The target is a DUF1871 family protein from Nocardioides: MTVQHESTDVIEVRHMLSDWDPLGYYAANGIYPDEYEPLIQPILTRLSHTTKRDDIVAYLDHELHDHFGKYPDETLVVEFADRLLHWYAERG

The starting design is a 66-residue minibinder: MTIKEYLQTLSIEELERLLADERIQEAIAEYFAAQSDESFEQVYLQLIDDASRESYPLRRARRAAQ

The predicted pose of the binder on its target:
Amino acid sequence: MTVQHESTDVIEVRHMLSDWDPLGYYAANGIYPDEYEPLIQPILTRLSHTTKRDDIVAYLDHELHDHFGKYPDETLVVEFADRLLHWYAERG
Amino acid sequence: MTIKEYLQTLSIEELERLLADERIQEAIAEYFAAQSDESFEQVYLQLIDDASRESYPLRRARRAAQ
């Protein structure tokens, strides 16, 4: 059933964010949090402008630190940024 | 009101519609290039970030501010 009007890219980034769950919110509460939704379009926009991992990492760090008050291990953020870049390169 | 302040009032959909016009996009880019303080690319990314947050109103992220 295809009642959603979201692009495939939006759906995939939402899935990757939910799987990554840097806030630990989904694992702790067992429900999908809409708190990752504000990240989707900024990620896609950056992926369309750059292939530099550092640009993606800088965005994720900024949002996690300033918006969510979280300071994840940089290694985990770098790994997720690589996953986003790899996915984006294969999507089209 | 500055160009940046005006652009900050727009939704993502409004920004996309505005910037789909290459003449408008070019004029805005030239405006920011004359400022030399910020590139339009950096401003655009910030506009997308801010608009995305406004599309999903504050969760509980600003508890300390309340």

The site on the target is mostly helical, taking in Glu37, Pro38, Gln41, Pro42, Thr45, Arg46, His49, Tyr59, Glu63 and His67, with Asp34, Glu35 and Thr50 in loops. All structures here are computed models, and all binding outcomes are predictions drawn from them, not measurements.

Every replacement is made in the binder, on the best design so far, called the current lead. At first this is the starting design, which has no reliable placement on the target.

## Design 1

Would the binder bind better or worse after Tyr56 to Asn and Arg60 to Asn?

Prediction: Worse. The binder's fourth helix loses an aromatic ring and a positive charge, but neither version settles on the target, so contacts cannot explain the decline.

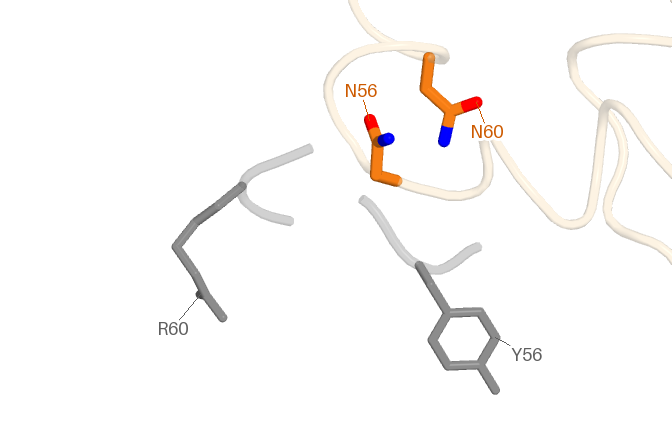
Tyr56 to Asn and Arg60 to Asn, with old side chains in gray overlaid on the new pose in orange; target residues, blue elsewhere, are too distant to draw. Each close-up shows one of several predicted models, with close polar atoms joined by dashes; a bond that most other predictions lack is treated as absent in the text.

## Design 2

Do Gln8 to Arg, Leu10 to Met, Glu16 to Asp and Arg53 to Tyr improve recognition of the target?

Prediction: No, recognition worsens. The replacements are scattered across the binder and its placement stays uncertain, so none can be singled out.

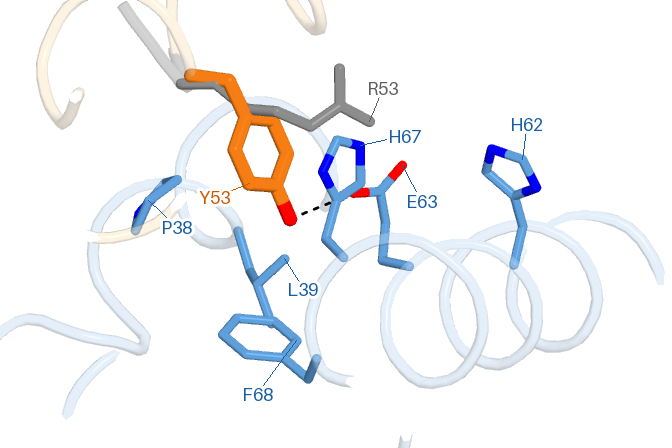
Arg53 to Tyr, with target Pro38, Glu63, His67 and their neighbours.

## Design 3

Is the combination of Ile48 to Asn, Asp49 to Phe, Ser52 to Leu and Arg59 to Asn beneficial, detrimental or neutral?

Prediction: Detrimental. There are no dependable contacts to compare. Asparagine is a poor helix former, so adding it twice may unsettle the fourth helix.

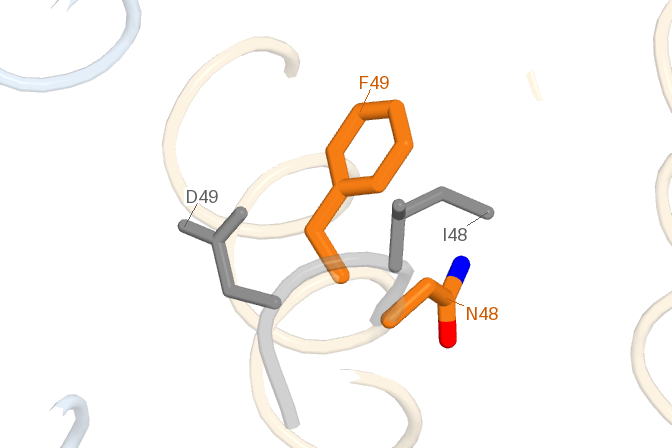
Asp49 to Phe and Ile48 to Asn, with the old binder overlaid on the new pose and no target residue nearby.

## Design 4

What do Ile48 to Met, Asp49 to Met, Tyr56 to Ser and Arg60 to Phe do to binding?

Prediction: They weaken it. The fourth helix trades charges for hydrophobic side chains without finding a definite position on the target.

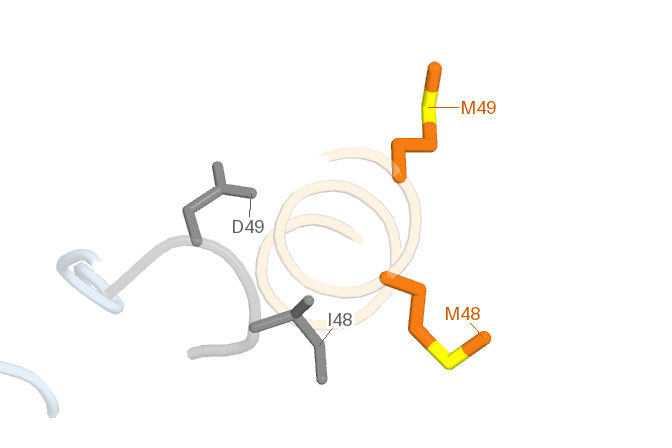
Asp49 to Met and Ile48 to Met, with the old binder overlaid on the new pose and no target residue in range.

## Design 5

Do Leu45 to Tyr and Tyr56 to Trp leave the target bound more firmly than the current lead does?

Prediction: No, about as firmly. These larger aromatic side chains are not enough to define an interface, and the pair is not kept.

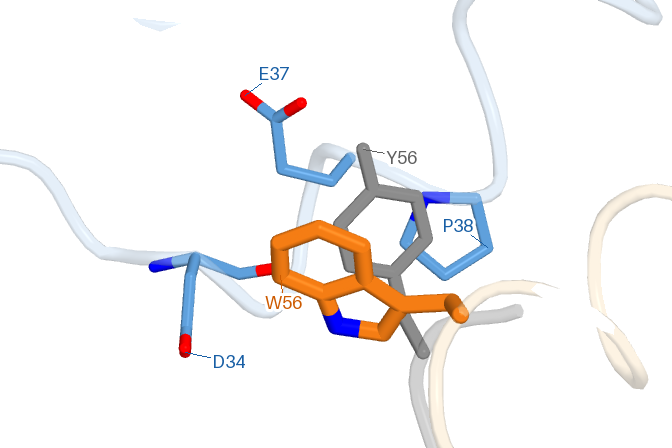
Tyr56 to Trp, with target Asp34, Glu37 and Pro38.

## Design 6

Is it true that Asp49 to Arg and Arg53 to Gln would impair recognition?

Prediction: True, recognition is impaired. One charge is reversed and another removed on neighbouring helical turns, but without a trustworthy pose the cause stays open.

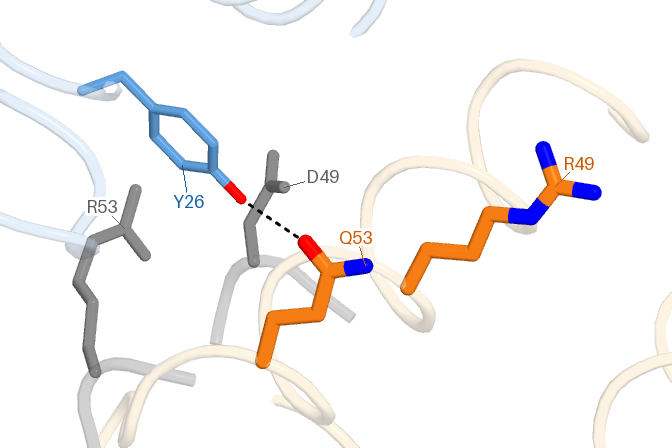
Arg53 to Gln and Asp49 to Arg, with target Tyr26 and the old binder overlaid on the new pose.

## Design 7

Would binding be better or worse after Ile12 to Glu and Arg60 to Gln?

Prediction: Worse. The binder becomes more negative, which might disfavor an acidic target, though no reliable contacts support that reading.

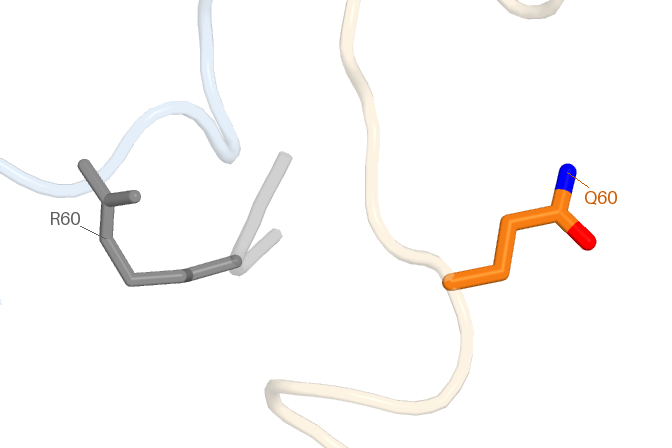
Arg60 to Gln, with the old binder overlaid on the new pose and no target residue close by.

## Design 8

Do Tyr44 to Ile and Ile48 to Leu confer improved recognition?

Prediction: No, recognition worsens. Placement remains unresolved, leaving the decline unexplained. The starting design is still the current lead.

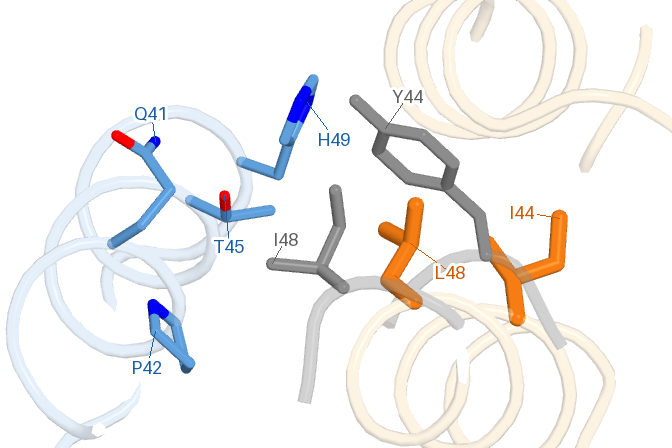
Ile48 to Leu and Tyr44 to Ile, with target Gln41, Pro42, Thr45 and His49.

## Design 9

Which label fits Leu45 to Tyr with Ser55 to Leu: beneficial, detrimental or neutral?

Prediction: Beneficial, by a large margin. The binder now takes a definite position, with its fourth helix along the site. Binder Tyr45 rests against target Thr45 and Arg46, where a broad ring can cover the threonine methyl and the arginine's hydrocarbon stem. Binder Leu55 makes no lasting contact.

The same tyrosine brought no gain in design 5, so it cannot take sole credit. Leucine favors helices more than serine does and may help by steadying the binding surface. Both replacements enter the current lead.

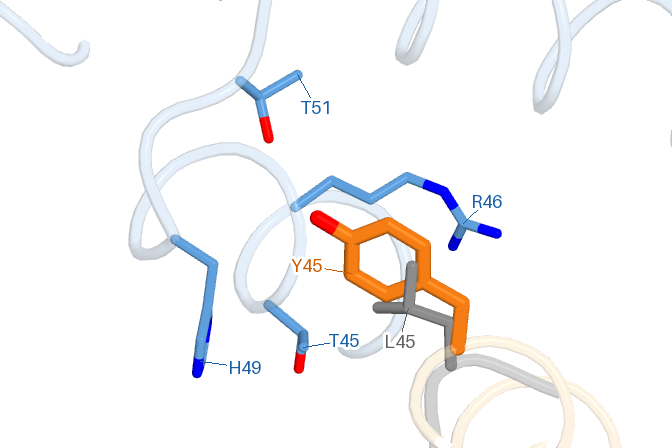
Leu45 to Tyr, with target Thr45, Arg46, His49 and Thr51.

## Design 10

What happens to binding with Glu16 to Gln, Tyr56 to Phe, Arg59 to Asn and Arg63 to Asp?

Prediction: It weakens greatly, and the defined pose is lost. In the current lead, binder Arg63 forms a salt bridge with target Asp34, so aspartate plausibly turns attraction into repulsion. Binder Tyr56, which lies against target Glu37 and Pro38, also loses its hydroxyl. Binder Glu16 and Arg59 had little or no contact, but their replacements could contribute too.

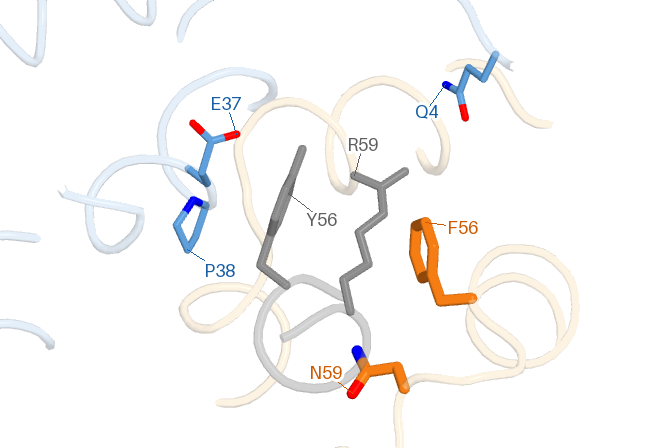
Tyr56 to Phe and Arg59 to Asn, overlaid on the earlier pose, with target Gln4, Glu37 and Pro38.

## Design 11

Is the target held more firmly after Glu22 to Lys and Arg60 to Phe?

Prediction: No, less firmly. Binder Arg60 forms salt bridges with target Asp34 and Glu35, whereas phenylalanine only grazes Asp34. Binder position 22 has no steady contact either way, so lost charge pairing with this acidic loop is the likelier cause.

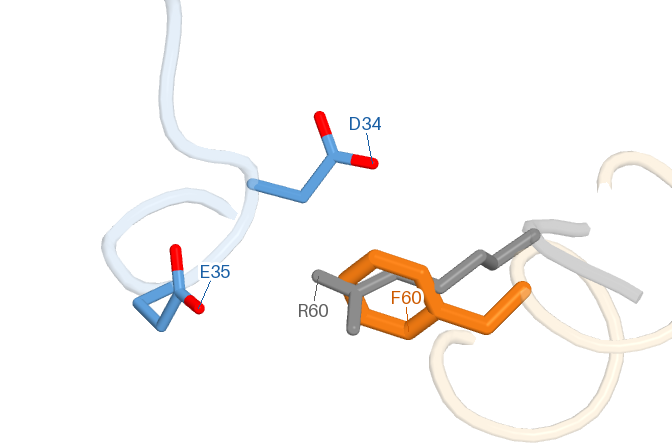
Arg60 to Phe, with target Asp34 and Glu35.

## Design 12

Leu19 to His, Ile48 to Gln, Ser52 to Asp and Arg60 to Asn would impair recognition: true?

Prediction: True, and severely. The binder no longer settles in place. In the current lead, its Ile48 sits against target Gln41, Pro42 and Thr45, and its Ser52 against target Pro38 and Pro42. Proline rings offer little to an amide or a charge, so the new side chains probably fit poorly. Binder Arg60's salt bridges also go, as does Leu19's faint touch on target Gln41, so the blame cannot be assigned.

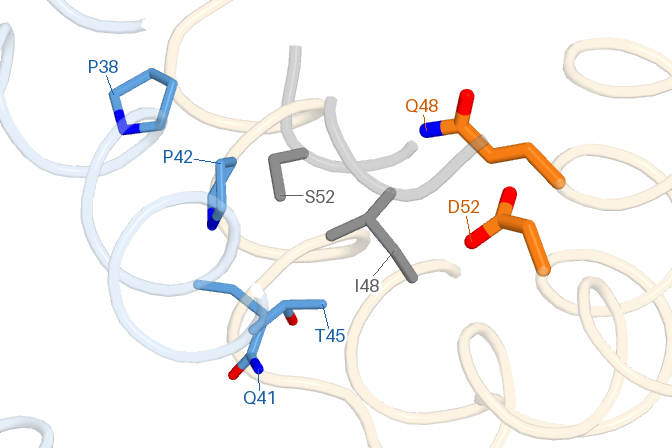
Ile48 to Gln and Ser52 to Asp, overlaid on the earlier pose, with target Pro38, Gln41, Pro42 and Thr45.

## Design 13

Would the binder do better or worse with Ile48 to Leu and Asp49 to Gln?

Prediction: Far worse, with no dependable pose remaining. Binder Asp49 touches target Pro42 and Tyr59 and forms a salt bridge with Arg46, which neutral glutamine cannot reproduce. Leucine moves the branch point of binder residue 48, perhaps spoiling its fit over target Gln41, Pro42 and Thr45. Either or both may be responsible.

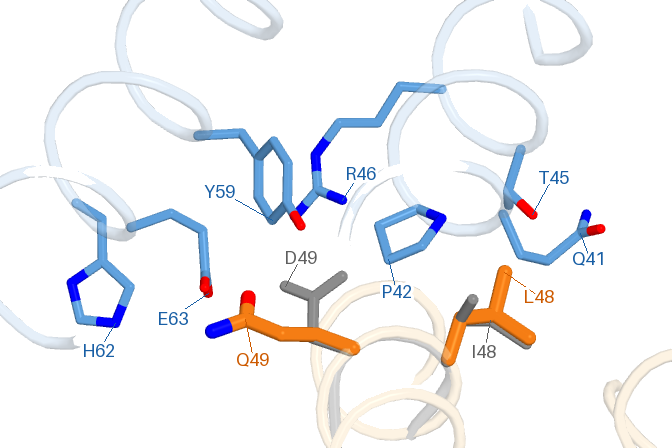
Asp49 to Gln and Ile48 to Leu, overlaid on the earlier pose, with target residues including Pro42, Thr45, Arg46 and Tyr59.

## Design 14

Do Ala27 to Glu and Tyr56 to Trp improve recognition?

Prediction: Yes, recognition improves. Binder Trp56 covers target Glu37 and Pro38 as tyrosine did, and binder Ser52 gains a hydrogen bond to the backbone of target Pro38. The larger ring may seat the helix better, something it did not achieve in design 5, where there was no settled interface to refine. Binder Glu27 makes no steady contact, though an indirect effect is possible. Both replacements join the current lead.

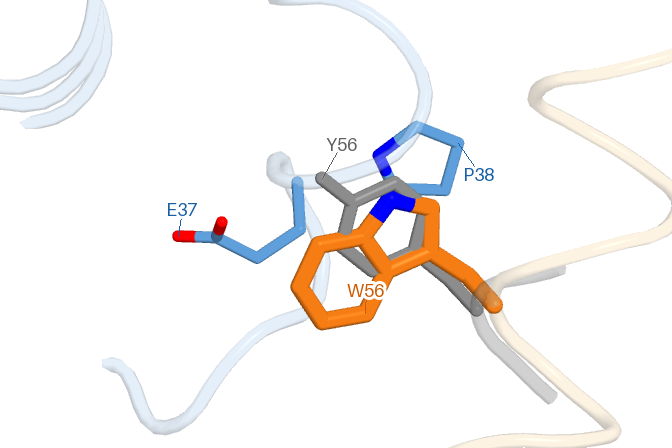
Tyr56 to Trp, with target Glu37 and Pro38.

## Design 15

Are Leu19 to Ser, Glu22 to Gln, Glu41 to Lys and Trp56 to Tyr together beneficial, detrimental or neutral?

Prediction: Strongly detrimental. Binder Tyr56 keeps target Pro38 but shifts from Glu37 to Glu35, forming a hydrogen bond there, while binder Ser52 loses its bond to the target backbone. Binder positions 19 and 22 give up marginal contacts. Binder Lys41 removes a like-charge pairing with target Asp55 but only brushes His49. Losing tryptophan probably matters, yet the contacts do not fully explain so large a drop.

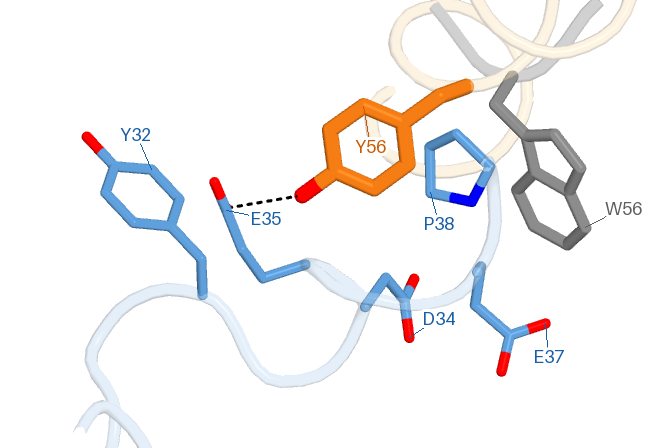
Trp56 to Tyr, with target Tyr32, Asp34, Glu35, Glu37 and Pro38.

## Design 16

What do Leu19 to Gln and Trp56 to Arg do to binding?

Prediction: Nothing notable; binding holds steady. Binder Arg56 lies along target Asp34, Glu35 and Pro38, with a salt bridge to Glu35, and binder Gln19 meets target Gln41 more fully. Binder Glu41 no longer sits close to target Asp55, but binder Ser52 loses its hydrogen bond. The gains and losses appear to cancel, and the current lead stays.

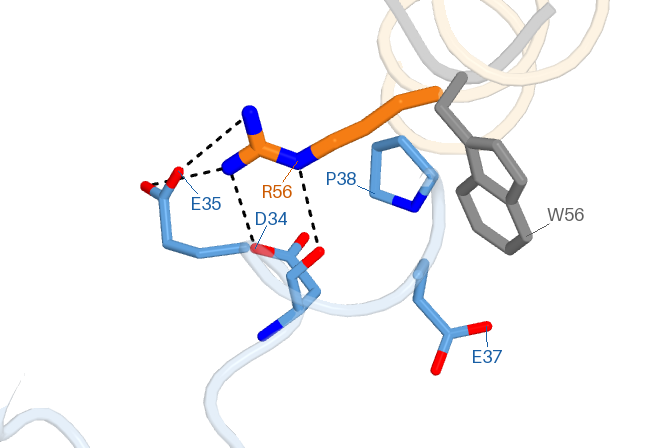
Trp56 to Arg, with target Asp34, Glu35, Glu37 and Pro38.

## Design 17

Would Tyr45 to Asn and Arg53 to Lys leave the target more firmly bound?

Prediction: No, far less firmly, and the placement becomes uncertain. Asparagine is probably too small to cover target Thr45 and Arg46 as binder Tyr45 does. Binder Arg53 pairs with target Glu63, and lysine keeps the necessary charge, so the missing ring is the stronger suspect, although it is not tested alone.

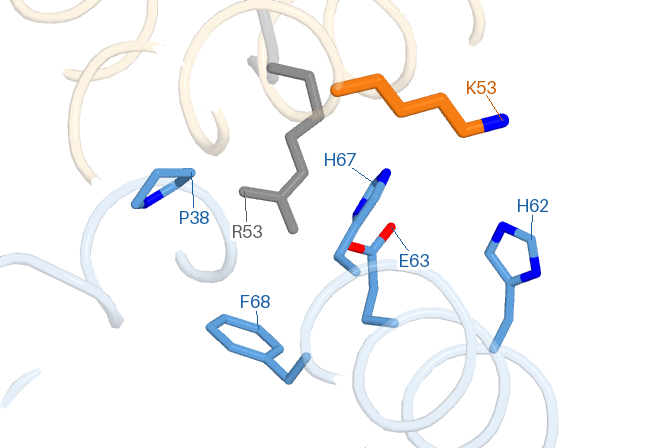
Arg53 to Lys, with target Pro38, His62, Glu63, His67 and Phe68.

## Design 18

Is it true that Gln8 to Arg, Glu41 to Ile, Ile48 to Val and Pro57 to Ala would impair recognition?

Prediction: Not true; recognition improves. Binder Ile41 rests on target His49, replacing a glutamate that sat near the like charge of target Asp55. Binder Val48, branched close to the backbone like isoleucine, retains target Gln41, Pro42 and Thr45. Binder Trp56 now also reaches target Asp34, while binder Tyr44 leaves target Thr45.

Binder Arg8 and Ala57 have no steady contacts, though removing a proline may regularize the fourth helix. Credit cannot be divided, and all four replacements pass into the current lead.

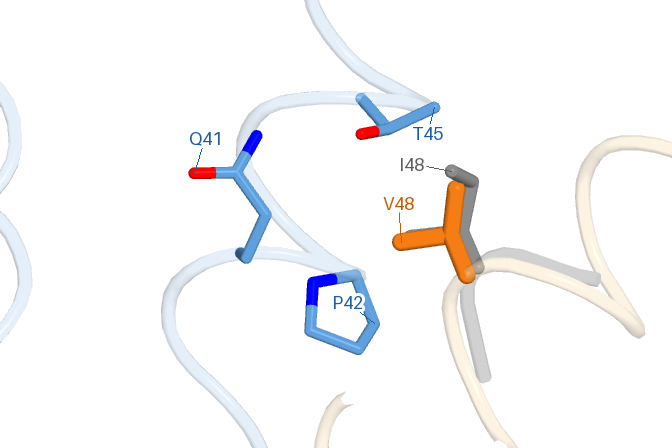
Ile48 to Val, with target Gln41, Pro42 and Thr45.

## Design 19

Would the binder bind better or worse after Tyr44 to Thr and Arg53 to Leu?

Prediction: Neither, it should be similar. Binder position 44 gives up target His49 for a glancing touch on Thr45. Binder Leu53 loses the salt bridge to target Glu63 but keeps His67 and adds Pro38.

Elsewhere, binder Ser52 loses its hydrogen bond, while Trp56 moves its packing from target Asp34 and Glu37 to Glu35 and hydrogen-bonds to the Asp34 backbone. Binder Arg60 gains a salt bridge with target Glu35. These exchanges seem to balance, and the replacements are not kept.

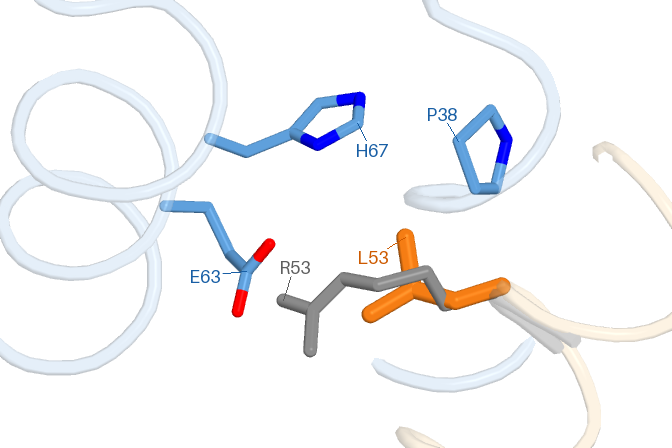
Arg53 to Leu, with target Pro38, Glu63 and His67.

## What does this target want from a binder?

The overall best is design 18: MTIKEYLRTLSIEELERLLADERIQEEIAEYFAAQSDESFIQVYYQLVDDASRELWALRRARRAAQ

It carries Gln8 to Arg, Ala27 to Glu, Glu41 to Ile, Leu45 to Tyr, Ile48 to Val, Ser55 to Leu, Tyr56 to Trp and Pro57 to Ala. It is predicted to bind far better than the starting design, through a confidently modelled interface.

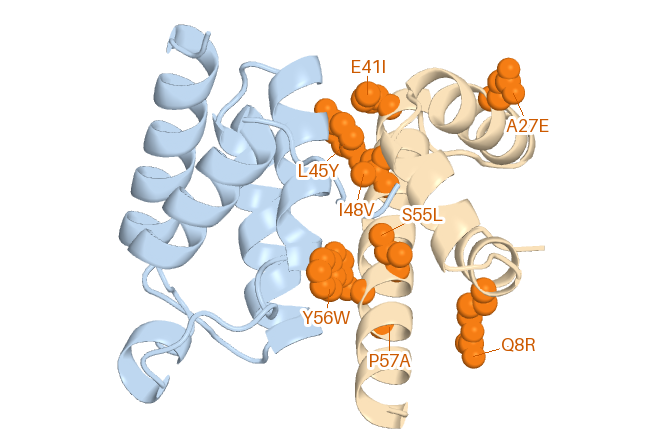
The whole final complex, with the target pale blue, the binder pale orange and side chains that differ from the start as orange spheres.

The predictions favor one binder helix whose chemistry follows the site. At one end, binder Ile41, Tyr44 and Tyr45 present hydrophobic and aromatic surface to target His49, with Tyr45 also covering target Thr45 and Arg46. In the middle, the favored binder residues are valine or isoleucine at 48 over target Pro42, aspartate at 49 opposite target Arg46, and a small serine at 52 that can bond to the backbone of target Pro38. At the far end, binder Trp56 covers target Pro38, and binder Arg60 and Arg63 pair with target Asp34. Helix-friendly residues at binder positions 55 and 57 may support this face.

There is some latitude: arginine at binder position 56, alongside Gln19, leaves predicted binding about the same, as does binder Thr44 with Leu53. The predictions disfavor designs that shrink binder Tyr45, put a polar amide at 48 or an acid at 52, neutralize Asp49, or remove the positive charges facing the target's acidic loop. Since every design changes several residues, these preferences are inferred from combinations.